Q: What surface of the target does the binder cover? The target is a DUF4224 domain-containing protein from Pseudomonas syringae, and the binder is a nanobody.

Target sequence: MDEIHFLSHEEVCTLTGAKTKAGQITVLKRNGIRHTIKRSGWPCVIASALTGEAVTTTTSGKPKWQPRLVG

Starting nanobody: QVQLVESGGGLVQTGDSLRLSCAASGRTDSIKTMGWFRQAPGKERELVAAIIWIIGFTYYADFAKGRFTISRDNAKNMLYLRMSSLKPEDTAVYYCAAQGFLLIPRRAEYYDYWGQGTQVTVSS

A model of the two together, with the target as the first chain:
């Protein structure tokens, strides 16, 4: 992929299994998928966010944050 | 508890085509992403291609683009890799791999399930 490509609304619905703004955002966050929020409130996902480095923090099976250290 | 079994490897000549298959069984509902890795002697495993199962989103390593095609059969829980225009540098053990997040990790340590591998040898 050598060009910016956004997932369509239908693709995000299928990917997340959610039809609501909050539901989609929840699944995207749970899976560590980078996204932005459009003015309409719907998440916007670039195809490149589905690959690469962001996975290291979520594919270890758990979020890496430590509440007692960072808060 | 997911089992992955590869098949379709073998000895071929430069320029030939070959199709690898991976059968998934067990708790396959926990799998979100599947892919193919390869490992040549003395090298680390490297991602060849992967697919996010539910939406069919694919990723190809640069060396695979235009020559290899990843595909799936949902009904049979089968993953395929069709390799064409094979070169001696494609010689490696090819592994089927899977993991439970809706992402395509590029590094092997982030995949939870692995097959035993199938040897592909491309002679000049």
């Amino acid at each position: 992929m050598d060009e910016i490509h956004f997932l369509s609304h239908e693709e995000v619905c299928t990917l997340t299994g959610a039809k609501t703004k909050a539901g989609q955002i929840t699944v995207l966050k749970r899976n560590g998928i980078r996204h932005t929020i459009k003015r309409s409130g719907w998440p916007c996902v670039i195809a490149s966010a589905l690959t690469g480095e962001a996975v290291t923090t979520t594919t270890s099976g758990k979020p890496k944050w430590q509440p007692r250290l960072v808060g | 508890q997911v089992q992955l079994v590869e098949s379709g490897g073998g000895l071929v000549q430069t320029g030939d085509s070959l199709r690898l298959s991976c059968a998934a069984s067990g708790r396959t509902d926990s799998i979100k992403t599947m892919g193919w890795f390869r490992q040549a002697p003395g090298k680390e495993r490297e991602l060849v291609a992967a697919i996010i199962w539910i939406i069919g989103f694919t990723y190809y390593a640069d060396f695979a683009k235009g020559r290899f095609t990843i595909s799936r059969d949902n009904a049979k829980n089968m993953l395929y890799l069709r390799m064409s225009s094979l070169k001696p540098e494609d010689t490696a053990v090819y592994y089927c791999a899977a993991q439970g997040f809706l992402l395509i990790p590029r590094r092997a340590e982030y995949y939870d399930y692995w097959g035993q591998g199938t040897q592909v040898t491309v002679s000049s």

A: Its CDR2 and CDR3 loops cover a hydrophobic patch around target Leu15, Ile33 and Leu50, along with Asn31 and the loop beginning at Thr51. Numbering runs sequentially along each chain, without an antibody scheme. All structures and binding outcomes here are computed, not measured. Each design is compared with the working design, the best so far.

Q: Does Ile55→Arg with Phe57→Ile weaken or strengthen the nanobody's association with the target?

A: It is predicted to weaken it. In CDR2, Ile55 rests against target Thr14 and Leu15, while Phe57 covers target Ala47, Leu50 and Thr51. The variant has no reliable pose, but adding charge and removing a ring may both suit this largely nonpolar surface poorly.

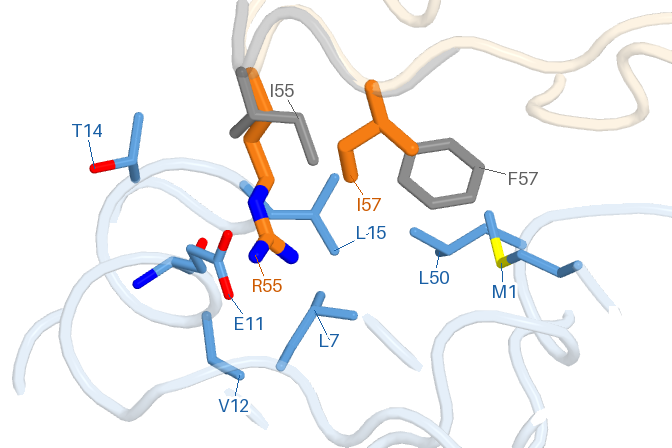
Ile55→Arg and Phe57→Ile, overlaid on the earlier pose near target Thr14, Leu15 and Leu50, with old side chains gray, new ones orange and target residues blue. Throughout, dashed lines are the polar contacts of just the one model drawn; the discussion ignores those that don't recur across predictions.

Q: Is binding preserved with Tyr110→Asn?

A: No, predicted binding is reduced. Tyr110 in CDR3 leans on target Thr59. The smaller asparagine may not replace that contact, though its placement is uncertain.

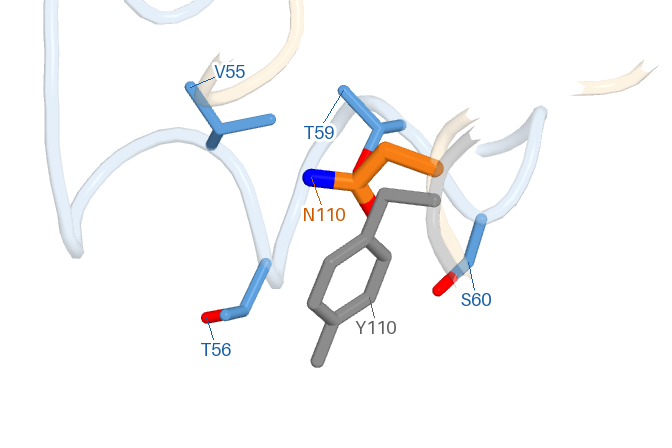
Tyr110→Asn, overlaid on the earlier pose near target Thr59 and Ser60.

Q: Would Thr58→Leu, Tyr59→His and Arg106→His make a stronger or weaker binder?

A: Weaker, by prediction. Beforehand, binder Tyr59 touches target Thr51, binder Arg106 touches target Gly52, and binder Thr58 has no consistent partner. With three edits and no dependable pose, none can be singled out.

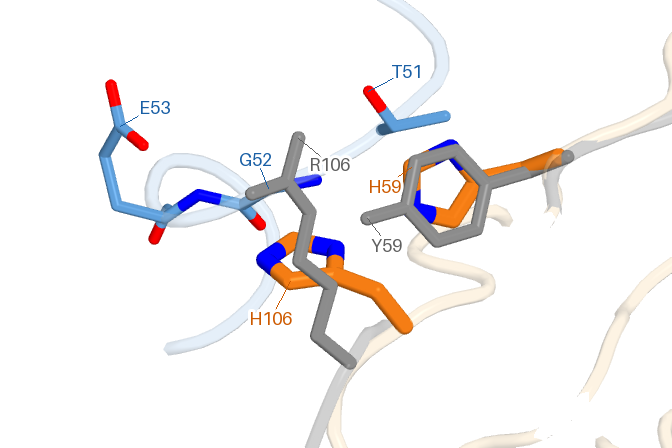
Arg106→His and Tyr59→His, overlaid on the earlier pose near target Thr51 and Gly52.

Q: Do Phe57→Tyr and Tyr110→Phe improve recognition of the target?

A: No, predicted recognition worsens. The ring facing target Ala47 and Leu50 gains a hydroxyl, and the ring beside target Thr59 loses one. Burying a polar group could be costly, but the new pose is too uncertain to tell.

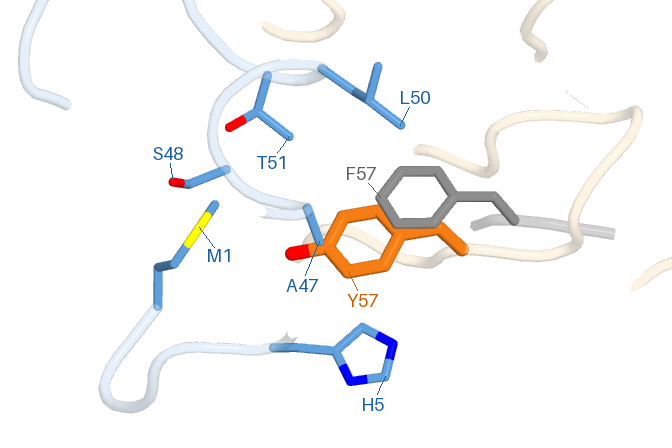
Phe57→Tyr near target Ala47, Leu50 and Thr51.

Q: Is the design with Arg106→Glu, Arg107→Lys and Tyr110→Phe a stronger binder?

A: No, it is modelled as weaker, so the starting nanobody remains the working design. These CDR3 edits reverse a charge beside target Gly52 and remove the hydroxyl near target Thr59; binder Arg107 has no stable contact to lose. No trustworthy pose shows which matters.

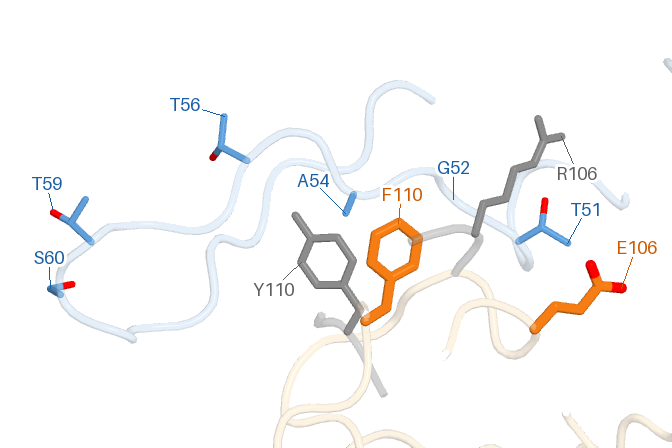
Tyr110→Phe and Arg106→Glu near target Gly52 and Thr59.

Q: Does Pro105→Arg weaken or strengthen the association?

A: It strengthens the predicted association and enters the working design. Neither residue holds a steady target contact here, but the pose shifts and binder Leu103 gains contact with target Thr51. Proline restricts the backbone, so replacing it may let CDR3 settle more favorably.

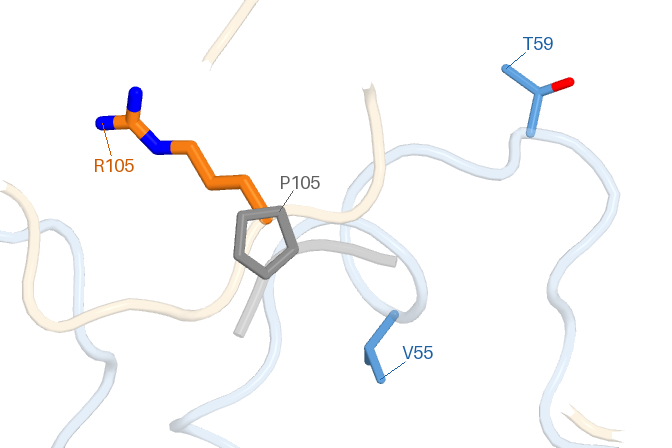
Pro105→Arg with target Val55 and Thr59.

Q: Is binding preserved with Tyr59→Arg and Leu102→Tyr?

A: No, it is predicted to fall sharply. Binder Tyr59 lies against target Thr51. Leu102 in CDR3 fits against target Leu15 and Asn31, with a backbone hydrogen bond to the latter. A bulkier tyrosine might crowd that site, but the variant cannot be placed reliably, and either edit could be responsible.

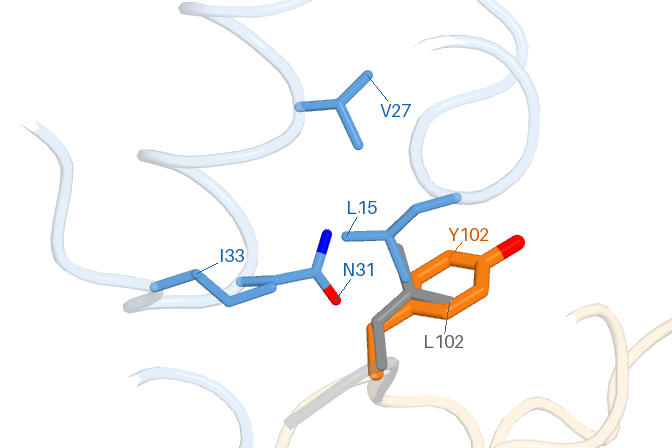
Leu102→Tyr, overlaid on the earlier pose near target Leu15 and Asn31.

Q: With Ile55→Leu, Leu103→Ile and Arg106→His, would you call the binder stronger or weaker?

A: Stronger in the prediction, and all three carry forward. Binder Leu55 keeps target Thr14 and Leu15 and also reaches Glu11. Binder Ile103 retains target Ile33 and Leu50 but gives up Thr51 and Gly52. Where binder Arg106 only grazed the target loop, histidine sits against Gly52 and hydrogen-bonds to Thr51, which also gains a bond from the backbone of binder Ile104. That closer pairing may explain the gain, though no edit is isolated.

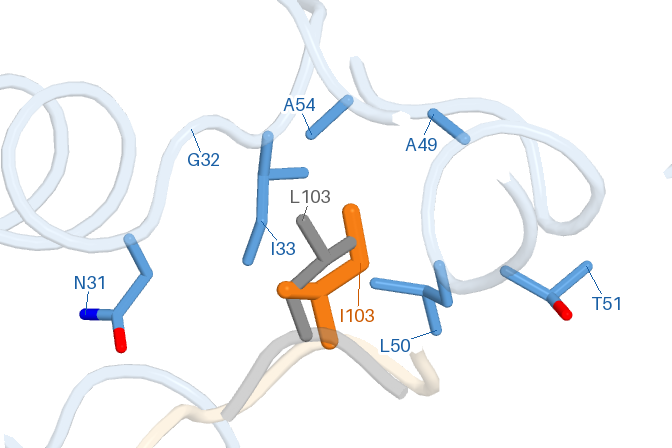
Leu103→Ile near target Ile33 and Leu50.

Q: Do Ile103→Leu and Arg107→Lys confer improved recognition?

A: Yes, predicted recognition improves, and both join the working design. Binder Leu103 adds target Thr51 and Ala54 to its contacts, and binder Ile52 reaches target Leu15. Binder Lys107 only brushes target Glu53, where arginine made fuller contact. The added packing may help, but the credit belongs to the pair.

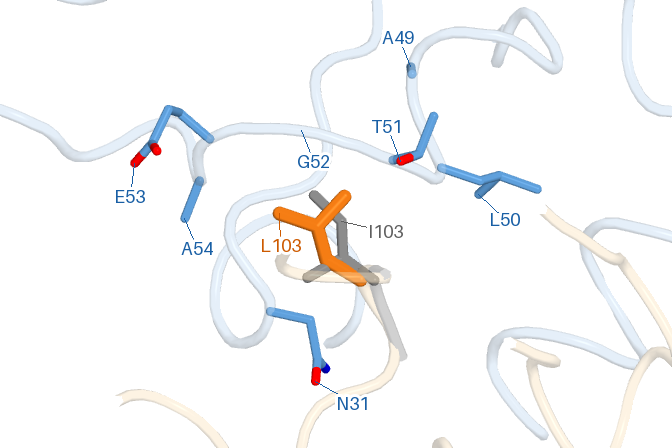
Ile103→Leu near target Leu50, Thr51 and Ala54.

Q: Is the design with Ile54→Val, Gln99→Tyr and Leu103→Ile a stronger binder?

A: Yes, it is computed to be stronger and becomes the working design. Binder position 54 trades target Thr14 for Leu15, which binder Ile52 releases. Binder Ile103 draws back to target Ile33 and Leu50, and position 99 in CDR3 has no consistent contact before or after. Meanwhile, binder Arg105 and His106 gain hydrogen bonds to the backbone of target Gly52, and binder Lys107 settles against target Glu53. The benefit may lie in these neighboring contacts.

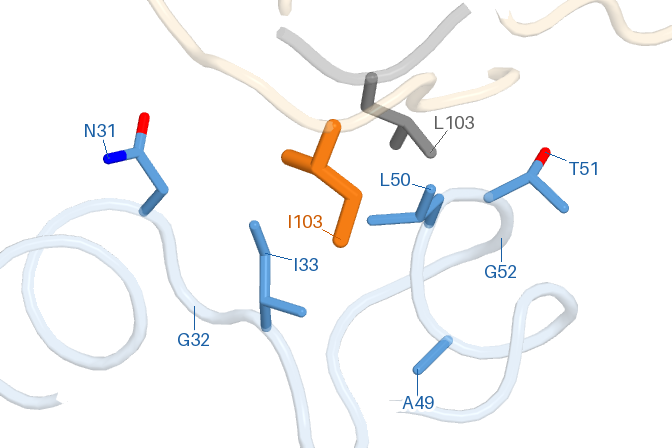
Leu103→Ile near target Ile33, Leu50 and Gly52.

Q: Does Tyr111→Arg weaken or strengthen the association?

A: It greatly weakens it in the model. This CDR3 tyrosine only skims target Arg68, and its replacement only skims target Lys62, which hardly explains so large a drop. Binder His106 loses its packing and hydrogen bond with target Gly52, so the tyrosine may help support the shape of CDR3.

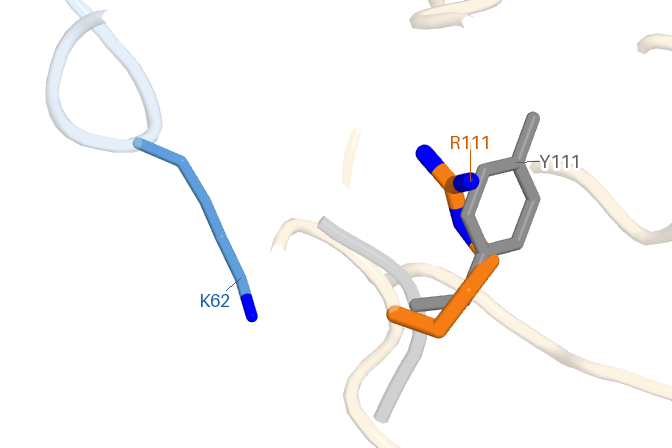
Tyr111→Arg near target Lys62.

Q: Is binding preserved with Ile103→Leu alone?

A: Yes, predicted binding is essentially preserved, and the working design keeps isoleucine. Leucine again adds target Thr51 and Ala54, and binder Arg105 forms a salt bridge with target Glu53. However, binder His106 loses its bond to target Gly52, and binder Lys107 its packing against target Glu53. The trade appears even, suggesting that the accompanying edits mattered in the earlier swaps here.

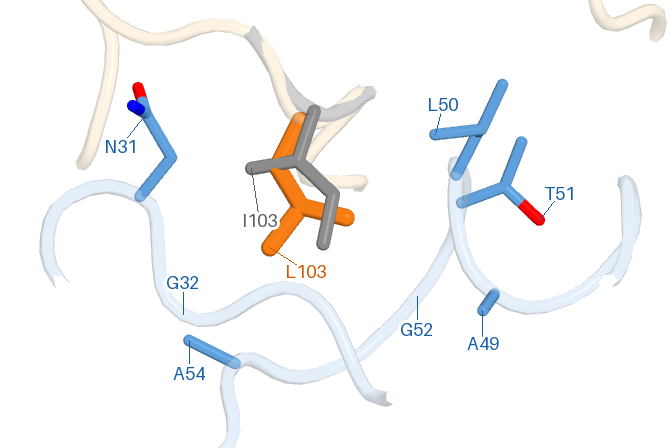
Ile103→Leu near target Leu50, Thr51 and Ala54.

Q: Would Ile103→Arg and His106→Arg give a stronger or weaker binder?

A: Much weaker, as predicted. Binder Arg103 bonds to the backbone of target Gly52 but leaves Leu50, and binder Arg106 keeps none of histidine's hold on the target loop. The pose shifts, and binder Ile104 loses backbone bonds to target Thr51 and Gly52. The long, charged side chains seem to disrupt more than one new bond can repay.

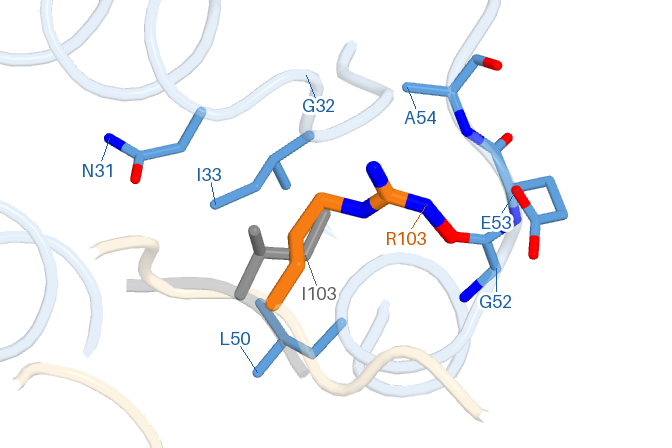
Ile103→Arg near target Ile33, Leu50 and Gly52.

Q: Do Ile52→Ser, Val54→Arg and Asp112→Ser improve recognition?

A: No, modelled recognition is far worse. Binder Ile52 and Val54 cover target Leu50 and Leu15 respectively, while binder Asp112 scarcely reaches target Arg68. No convincing pose emerges, but polar replacements would plausibly be poor partners for those two leucines.

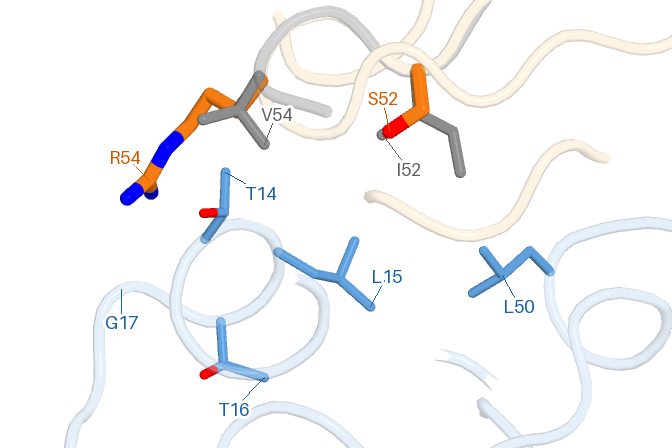
Val54→Arg and Ile52→Ser, overlaid on the earlier pose near target Leu15 and Leu50.

Q: Is the design with Leu102→Gln, Ile104→Gln and Arg105→Gln a stronger binder?

A: No, it is expected to be far weaker. In the working design, binder Leu102 meets target Leu15 and Asn31, binder Ile104 pairs its backbone with target Leu50 and Gly52, and binder Arg105 bonds to the backbone of target Gly52 and Glu53. Glutamine can make the same backbone bonds, so lost side-chain contacts are a likely cause, though the new pose is unresolved.

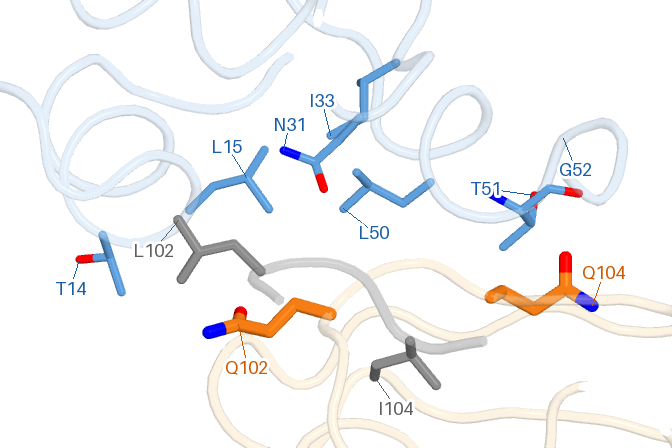
Ile104→Gln and Leu102→Gln near target Leu15, Asn31 and Thr51.

Q: Does combining Tyr59→Gly, Gly100→Arg and Ile104→Met weaken or strengthen the association?

A: It weakens the predicted association severely. Binder Gly59 loses the contact with target Thr51, and binder position 100 still only grazes target Asn31. Binder Met104 keeps the backbone bond to target Leu50 but not those to Thr51 and Gly52. As the pose shifts, binder Arg105 and His106 lose bonds too. The ring and the branched isoleucine may help keep the loops aligned.

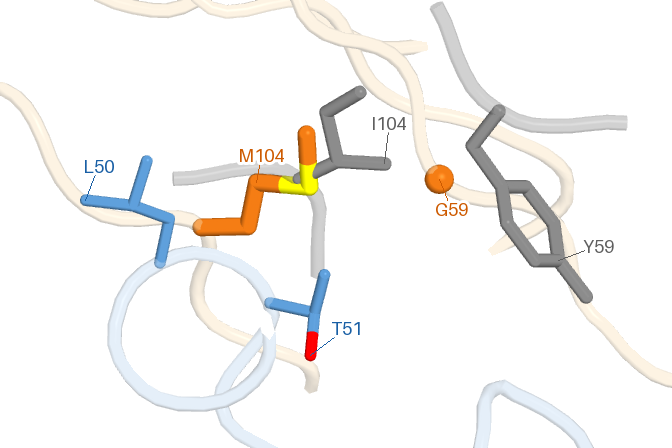
Ile104→Met and Tyr59→Gly near target Leu50 and Thr51.

Q: Is binding preserved with Arg105→Pro?

A: No, computed binding is reduced. Arginine bonds to the backbone of target Gly52 and Glu53 and lies against Glu53 and Ala54, whereas proline just brushes Gly52. In the shifted pose, binder His106 gains a backbone bond to target Gly52, but binder Lys107 loses its packing on target Glu53. Both directions of this swap favor arginine, perhaps for its freer backbone and its ability to donate hydrogen bonds.

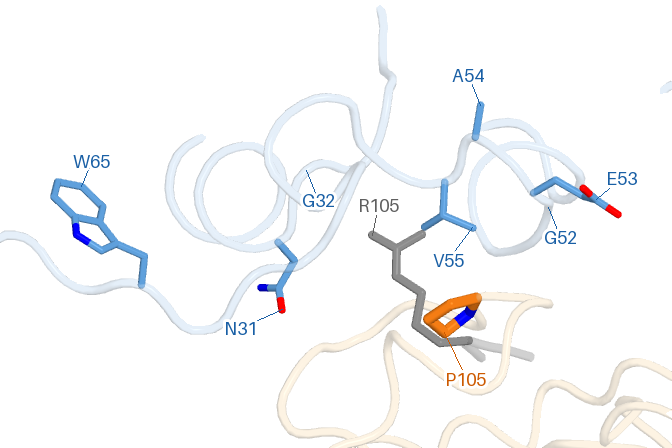
Arg105→Pro near target Gly52, Glu53 and Ala54.

Q: Which design is best overall?

A: The one carrying Ile54→Val, Ile55→Leu, Gln99→Tyr, Leu103→Ile, Pro105→Arg, Arg106→His and Arg107→Lys. It is predicted to bind far better than the start, with a confidently modelled interface.

Final nanobody: QVQLVESGGGLVQTGDSLRLSCAASGRTDSIKTMGWFRQAPGKERELVAAIIWVLGFTYYADFAKGRFTISRDNAKNMLYLRMSSLKPEDTAVYYCAAYGFLIIRHKAEYYDYWGQGTQVTVSS

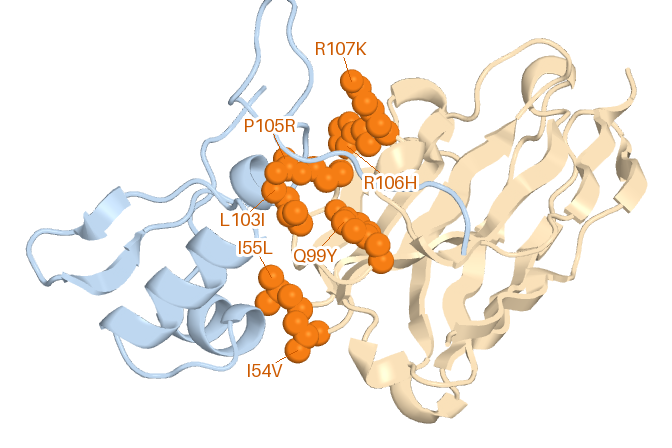
The whole final complex, with the target pale blue, the binder pale orange and side chains that differ from the start as orange spheres.

Q: What does this target want from a binder?

A: The predictions favor hydrophobic cover for target Leu15, Ile33 and Leu50. The binder supplies it with aliphatic residues at 52, 54, 55 and 102, phenylalanine at 57, and either isoleucine or leucine at 103.

They also favor hydrogen bonds along target Leu50 to Glu53, largely to its backbone. On the binder, Ile104 provides the backbone pairing, Arg105, His106 and Lys107 extend the network, and Tyr59 flanks it. Binder Tyr111 appears worth keeping despite its slight contact.

They disfavor proline at binder position 105, asparagine at 110 and arginine at 111. Designs that put charged or polar side chains on the hydrophobic patch also fare worse in the predictions, although that evidence comes from combined edits.